Engineer: What surface does this nanobody cover on its target, a bacterial ATP synthase F1 delta/epsilon subunit N-terminal domain-containing protein?

The target sequence is MAEQPRFKVKVFSPYQTFYKGTALSLSAQNATGPFDVLFNHGNFFTLISPGIVRVDTGYDTVEIEVTRGIMRVADNNVTLFANV

The starting nanobody is QVQLVESGGGLVQAGGSLRLSCTASGYTFSDFFLAWYRQAPGKERELVAAIFGEVFETYADSVKGRFTISRDNTKNTVSLQMDSLKPEDTAVYYCNAVDDNVDEDDDKYFWGQGTQVTVSS

Predicted structure:
Amino acid sequence: MAEQPRFKVKVFSPYQTFYKGTALSLSAQNATGPFDVLFNHGNFFTLISPGIVRVDTGYDTVEIEVTRGIMRVADNNVTLFANV
Amino acid sequence: QVQLVESGGGLVQAGGSLRLSCTASGYTFSDFFLAWYRQAPGKERELVAAIFGEVFETYADSVKGRFTISRDNTKNTVSLQMDSLKPEDTAVYYCNAVDDNVDEDDDKYFWGQGTQVTVSS
Repeated sequence: MAEQPRFKVKVFSPYQTFYKGTALSLSAQNATGPFDVLFNHGNFFTLISPGIVRVDTGYDTVEIEVTRGIMRVADNNVTLFANV
Repeated sequence: QVQLVESGGGLVQAGGSLRLSCTASGYTFSDFFLAWYRQAPGKERELVAAIFGEVFETYADSVKGRFTISRDNTKNTVSLQMDSLKPEDTAVYYCNAVDDNVDEDDDKYFWGQGTQVTVSS
């Protein structure tokens, strides 16, 4: 059985970390609409539109309500600076 | 031991300009999330501007078109150019740096002490 690859995720604000761990996928939204991040996603910077960011950990789904954010996707790492 | 030091605040008349600077010691900004926040008396601290890497910038709607954030990694500084200042811009301005490296075990959240900006009518 092939093992699904994982990438690292950190969601934080200037005051606290909301999530730090690994994920099978992440879903979010920007000005162009919803999008998904999987392993080996290309480099990507975007503003995050209001809504729920969902992190599929393979064991559960972590949901983070974001009013505004900045996301970087690079080198199998996702960093979301939330509620900016 | 990271320390952030703000400078450039002061008293200015409406329509004037100020340039804030924030310099870090003990750490290099190169991959940091850098931001300016402000807090007026009796108000919540609010985001003014943020820069991620060297090119990705965002601004509060109330300052868009008037303020410009920039960084200089060779001088380990982040700056906020504030033009067309209004009395409602009066606040303590704080420099903020946040390490966005997921691999590190320690969260690195740094705030400066703040610099007062007062805009008179």

Analyst: It covers mostly beta strands, where target Phe12, Phe45, Ile70 and Phe81 form a hydrophobic patch, flanked by lysines, arginines and the loop carrying Pro14 and Tyr15. Numbering is sequential along each chain, without an antibody scheme. All structures and outcomes here are computed, so experiments might disagree.

Engineer: In CDR2, binder Glu57 has no steady target contact. Which way, if any, does Glu57Lys move binding?

Analyst: Predicted binding stays put. The lysine only grazes target Leu47, probably too peripheral to matter. The starting design remains the current lead.

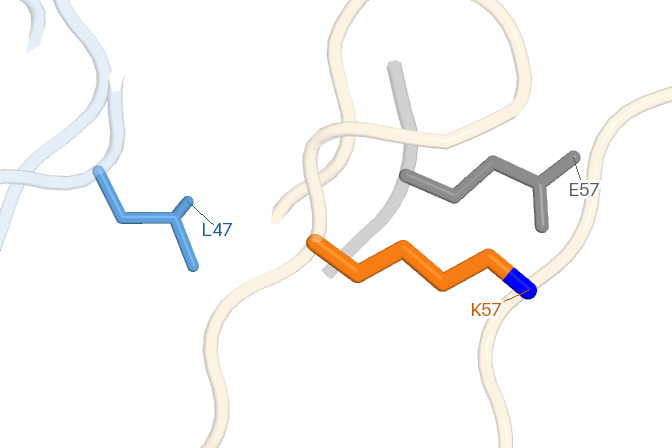
Glu57Lys beside target Leu47, with the old side chain gray, the new one orange and target residues blue. Each close-up shows one of several predicted models, with close polar atoms joined by dashes; a bond that most other predictions lack is treated as absent in the text.

Engineer: Binder Phe33, in CDR1, packs against target Phe12, Ile70 and Phe81. In CDR3, Asn101 brushes target Lys10, and Asp103 target Lys8. Does Phe33Val/Asn101Asp/Asp103Asn make the association less stable?

Analyst: No, modelled stability is about the same. Valine gives up target Ile70, while Asn103 hydrogen-bonds to target Lys8. The effects may cancel, and none is kept.

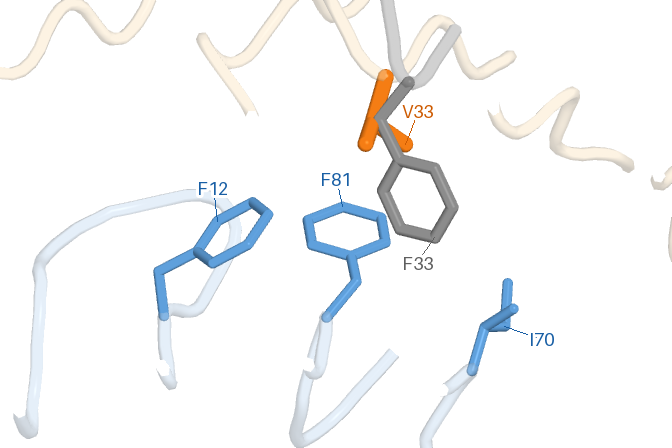
Phe33Val with target Phe12, Ile70 and Phe81.

Engineer: In CDR2, Phe52 rests on target Phe45, Ile70 and Arg72, and Phe56 on target Phe45, Thr46, Leu47 and Ile70. CDR3's Glu104 makes a backbone hydrogen bond to target Lys20. Does Phe52Asn/Phe56Tyr/Glu104Asp weaken or strengthen binding?

Analyst: It weakens predicted binding, and no reliable pose emerges. Polar asparagine may suit the hydrophobic patch poorly, but no single change can be blamed.

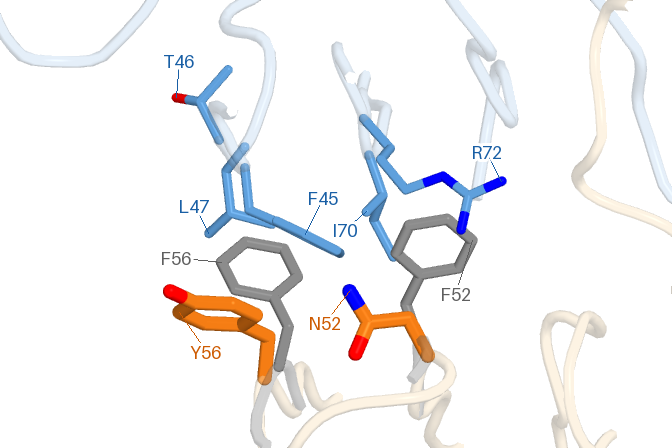
Phe52Asn/Phe56Tyr laid onto the earlier pose, with target Phe45, Thr46, Leu47, Ile70 and Arg72.

Engineer: CDR3's Asp107 forms a salt bridge with target Lys10 and a hydrogen bond with target Thr17. Is binding worse or better with Asp107Gly?

Analyst: Most likely neither, by prediction. Glycine loses those contacts, so perhaps water competes well enough that they add little.

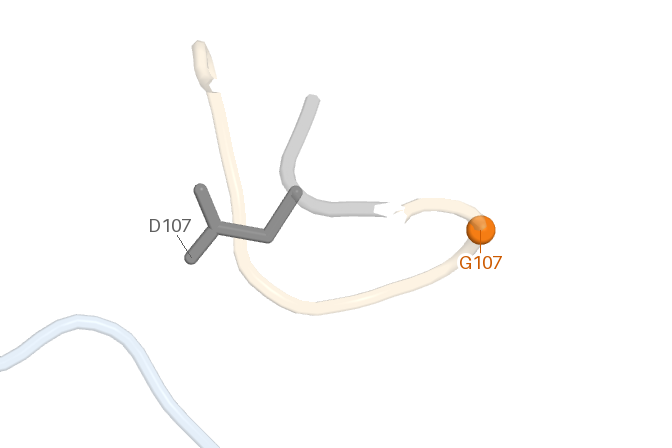
Asp107Gly, with the old binder laid onto the new pose and no target residue close enough to draw.

Engineer: CDR3's Tyr109 lies against target Pro14 and Gln16 and hydrogen-bonds to target Thr17. Where does Tyr109Phe move binding?

Analyst: Nowhere, in the prediction. The hydrogen bonds go, but the ring keeps its packing and adds target Phe12, suggesting the hydroxyl is dispensable.

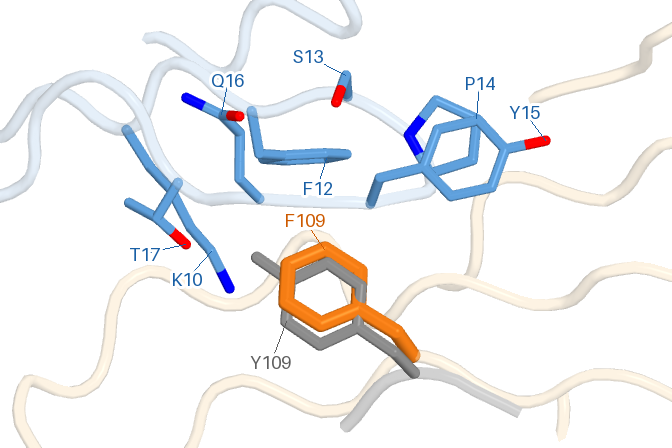
Tyr109Phe among target Phe12, Pro14, Gln16 and Thr17.

Engineer: Binder Phe33 and Phe56 sit on the hydrophobic patch, and CDR3's Asp99 bonds through its backbone to target Lys10. Does Phe33Trp/Phe56Tyr/Asp99Gly destabilize the association?

Analyst: No, computed stability holds. Tryptophan reaches target Phe45 and Arg72 but leaves Phe12, tyrosine keeps only target Phe45, and the backbone bond disappears. Gains may offset losses.

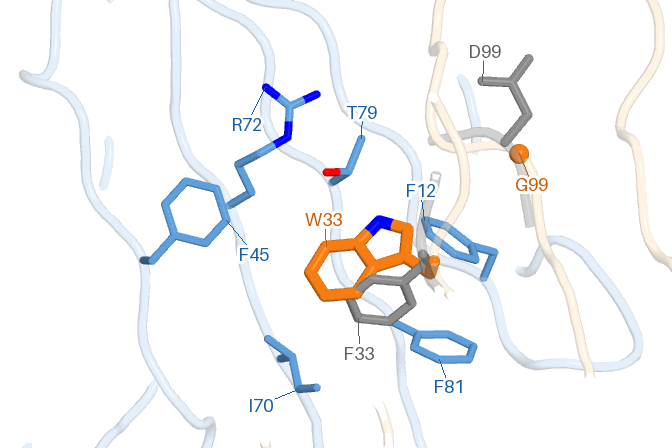
Phe33Trp/Asp99Gly with target Phe12, Phe45, Ile70, Arg72 and Phe81.

Engineer: Does Phe56Leu alone, replacing the ring that spans target Phe45, Thr46, Leu47 and Ile70, weaken or strengthen binding?

Analyst: Neither; predicted binding is steady. Leucine retains all but target Leu47, so an aliphatic side chain seems adequate here.

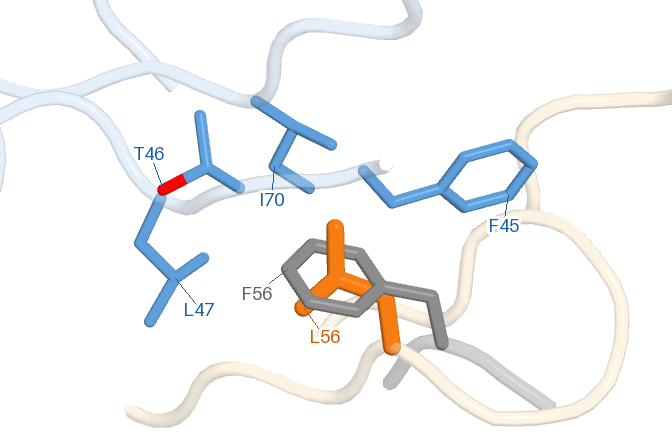
Phe56Leu with target Phe45, Thr46, Leu47 and Ile70.

Engineer: Near that same ring, CDR2's Thr58 touches target Ile70, while binder Asp103 skims target Lys8. Is binding worse or better with Phe56Ile/Thr58Glu/Asp103Trp?

Analyst: Most likely neither, as modelled. Isoleucine holds only target Phe45, but glutamate meets target Leu47 and tryptophan leans on target Lys8, possibly compensating. The starting design still leads.

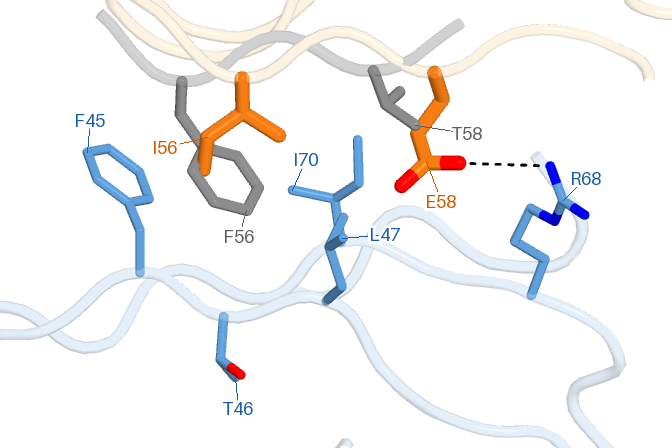
Phe56Ile/Thr58Glu with target Phe45, Leu47, Arg68 and Ile70.

Engineer: Binder Phe52 covers target Phe45, Ile70 and Arg72, Thr58 touches target Ile70, and Glu104's backbone bonds to target Lys20. In what direction, if any, does Phe52Met/Thr58Asp/Glu104Ala move binding?

Analyst: Upward, in the prediction, and this becomes the current lead. Flexible methionine preserves the ring's contacts, and alanine keeps the backbone bond. Aspartate packs against target Leu47 and Ile70 and forms a salt bridge with Arg68. That charge pairing is a plausible reason, though it is not isolated.

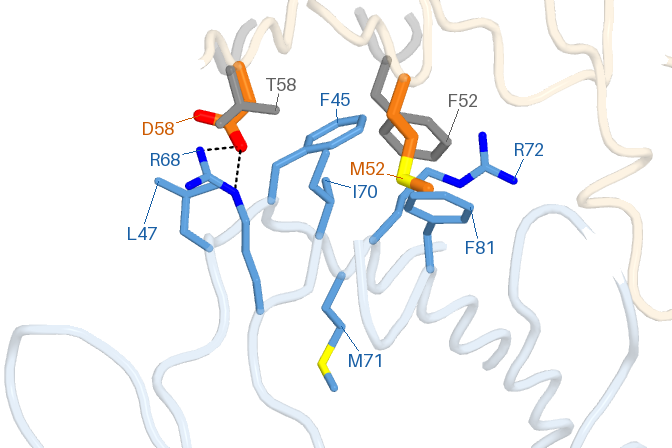
Phe52Met/Thr58Asp with target Phe45, Leu47, Arg68, Ile70 and Arg72.

Engineer: Binder Tyr109 now lies along target Tyr15, Gln16 and Thr17, hydrogen-bonding to the last. Does Tyr109Ser make the association less stable?

Analyst: Yes, it is predicted to be less stable than the current lead. Serine bonds to the backbone of target Pro14, but the packing vanishes. Since phenylalanine is tolerated, the ring is probably what matters.

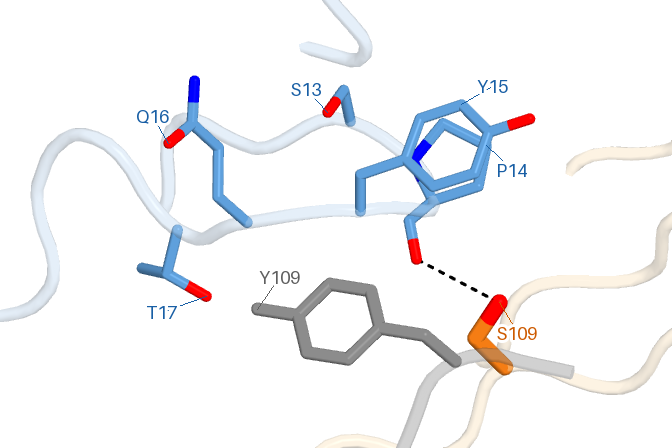
Tyr109Ser beside target Pro14, Tyr15, Gln16 and Thr17.

Engineer: Binder Phe33 and Phe56 still cover the patch, and CDR2's Tyr59 makes a backbone hydrogen bond to target Arg68. Does Phe33Leu/Phe56Leu/Tyr59Phe weaken or strengthen binding?

Analyst: It weakens predicted binding. Leu33 misses target Phe12, Leu56 keeps only target Phe45 and Thr46, and the backbone bond goes. The pose shifts, so the cost may be spread across the interface.

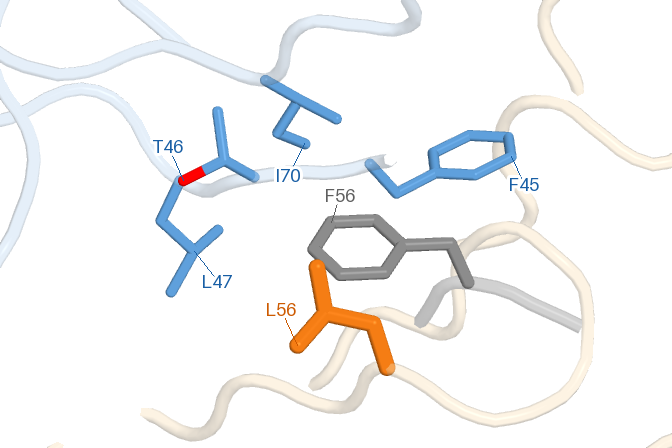
Phe56Leu near target Phe45, Thr46, Leu47 and Ile70.

Engineer: Binder Phe33 touches target Phe12, Ile70 and Phe81, Asp58 pairs with target Arg68, and CDR3's Asn96 rests on target Pro14. Is binding worse or better with Phe33Leu/Asp58Trp/Asn96Glu?

Analyst: Worse, most likely, by prediction. Leucine again misses target Phe12, tryptophan cannot form the salt bridge, and glutamate leaves target Pro14. Any of these could contribute.

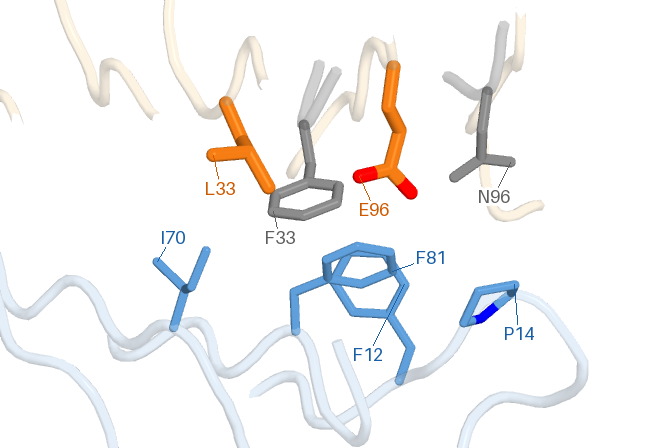
Phe33Leu/Asn96Glu with target Phe12, Pro14, Ile70 and Phe81.

Engineer: Which way does Phe33Val alone move binding, replacing that ring on target Phe12, Ile70 and Phe81?

Analyst: Upward, as computed, making it the current lead. Valine keeps target Phe12 and Phe81, while binder Leu47 gains target Arg68 and binder Tyr109 regains target Pro14. A compact side chain may let the surfaces settle together. Its earlier neutral showing comes with other changes and a different background, so context may matter.

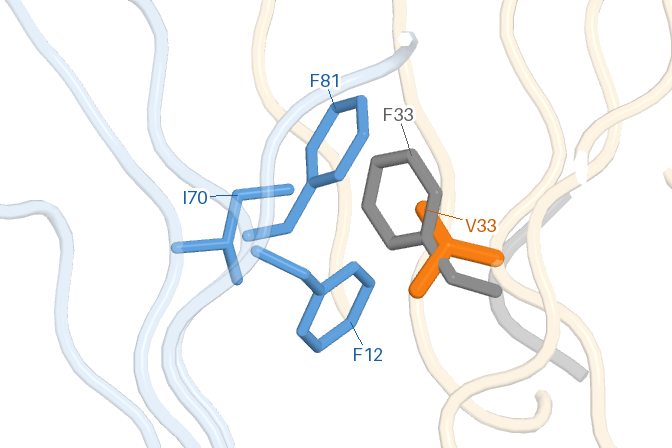
Phe33Val against target Phe12, Ile70 and Phe81.

Engineer: CDR2's Ala50 grazes target Ile70 and Phe81, Tyr59's backbone bonds to target Arg68, and CDR3's Val102 packs on target Lys8, Lys10 and Asn77. Does Ala50Gly/Tyr59Gln/Val102Thr destabilize the association?

Analyst: Yes, predicted stability falls sharply. Glycine slips off target Phe81, glutamine loses the backbone bond, and threonine drops target Lys8 while hydrogen-bonding to Asn77. Lost packing or a looser CDR2 could be responsible.

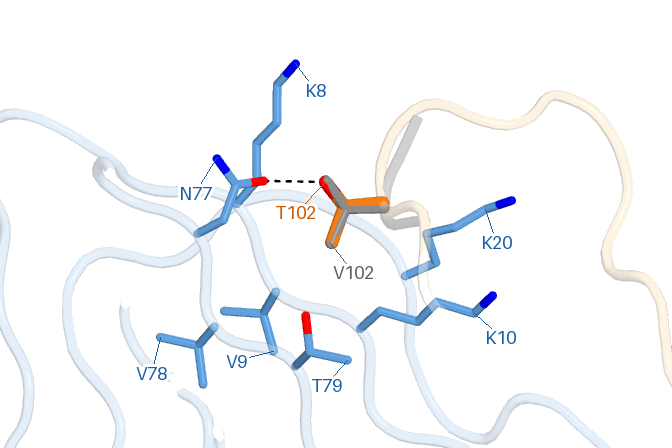
Val102Thr among target Lys8, Lys10 and Asn77.

Engineer: Binder Val33 touches target Phe12 and Phe81, Phe56 spans the patch around target Phe45, and Asp58 pairs with target Arg68. Does Val33Ile/Phe56Leu/Asp58Pro weaken or strengthen binding?

Analyst: It greatly weakens predicted binding. Isoleucine keeps valine's contacts, but leucine holds only target Phe45, and the salt bridge is gone. Proline might also distort the backbone, though the changes cannot be separated.

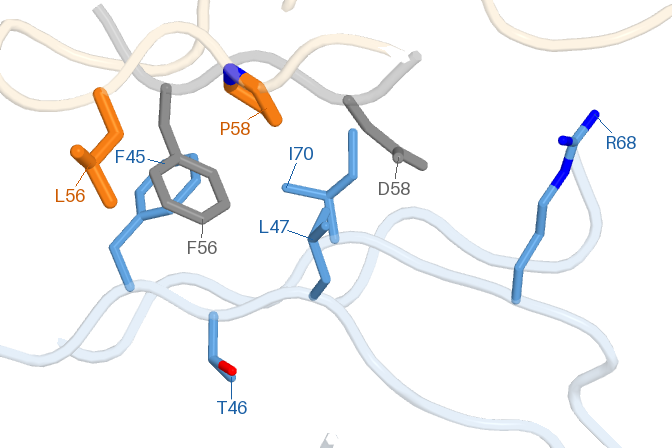
Phe56Leu/Asp58Pro with target Phe45, Leu47, Arg68 and Ile70.

Engineer: CDR3's Asp100 sits against target Phe12. Is binding worse or better with Asp100Trp?

Analyst: Much worse, most likely, as modelled. Tryptophan adds packing on target Arg72 and Thr79, but binder Val33 loses target Phe12 and binder Asp107 loses its salt bridge to target Lys10. The bulk probably displaces neighbours, and a negative charge near target Arg72 disappears.

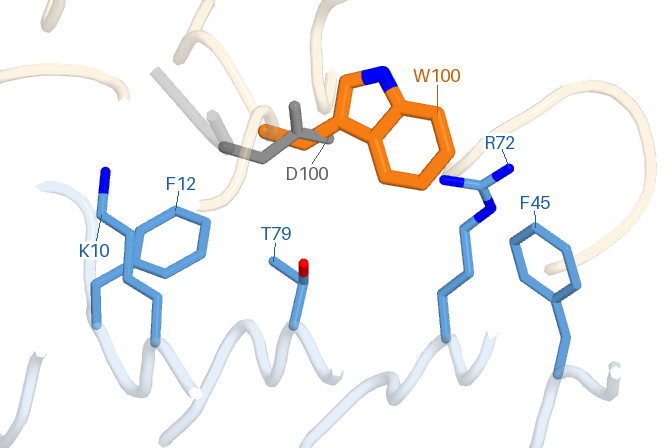
Asp100Trp with target Lys10, Phe12, Arg72 and Thr79.

Engineer: CDR2's Val55 has no steady target contact. In what direction, if any, does Val55Thr move binding?

Analyst: Upward, in the prediction, so it is kept. Threonine makes no steady contact either. Elsewhere, binder Asp100 hydrogen-bonds to target Thr79, and Asn101 gains a backbone bond to target Lys10. The contacts do not explain how the change causes this.

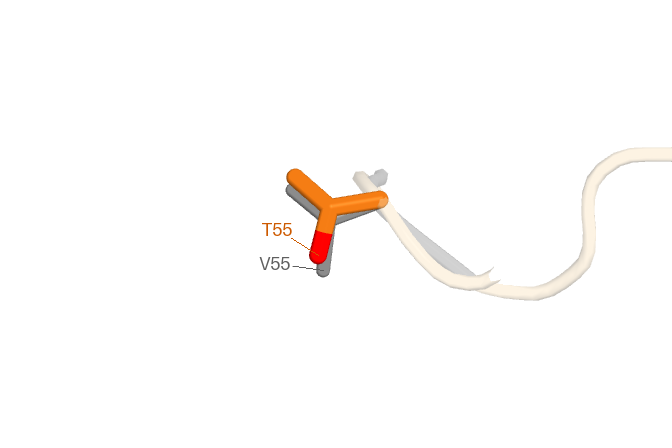
Val55Thr, with no target residue close enough to draw.

Engineer: Which candidate is best overall?

Analyst: That last one, carrying Phe33Val/Phe52Met/Val55Thr/Thr58Asp/Glu104Ala. It is predicted to bind far better than the start, with a confidently modelled interface.

Its sequence is QVQLVESGGGLVQAGGSLRLSCTASGYTFSDFVLAWYRQAPGKERELVAAIMGETFEDYADSVKGRFTISRDNTKNTVSLQMDSLKPEDTAVYYCNAVDDNVDADDDKYFWGQGTQVTVSS

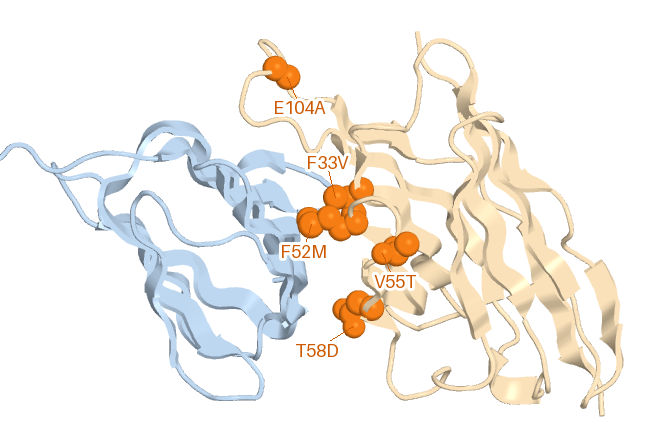
The final complex, target pale blue and binder pale orange, with side chains that differ from the start as orange spheres.

Engineer: What does this target want from a binder?

Analyst: The predictions favor hydrophobic cover of target Phe12, Phe45, Ile70 and Phe81, using compact valine at binder position 33, methionine at 52 and phenylalanine or possibly leucine at 56. They favor an aromatic ring at 109, beside the Pro14 loop where binder framework residues Tyr37 and Trp111 also pack. Around the patch, they favor aspartates at 58 and 100, facing target Arg68 and Arg72, and threonine at 55 for unclear reasons.

They argue against bulk at binder position 100 and against removing the ring at 109. Less certainly, because these changes come in groups, avoid asparagine at 52, leucine at 33, tryptophan or proline at 58, and disturbing Ala50, Tyr59 and Val102 together.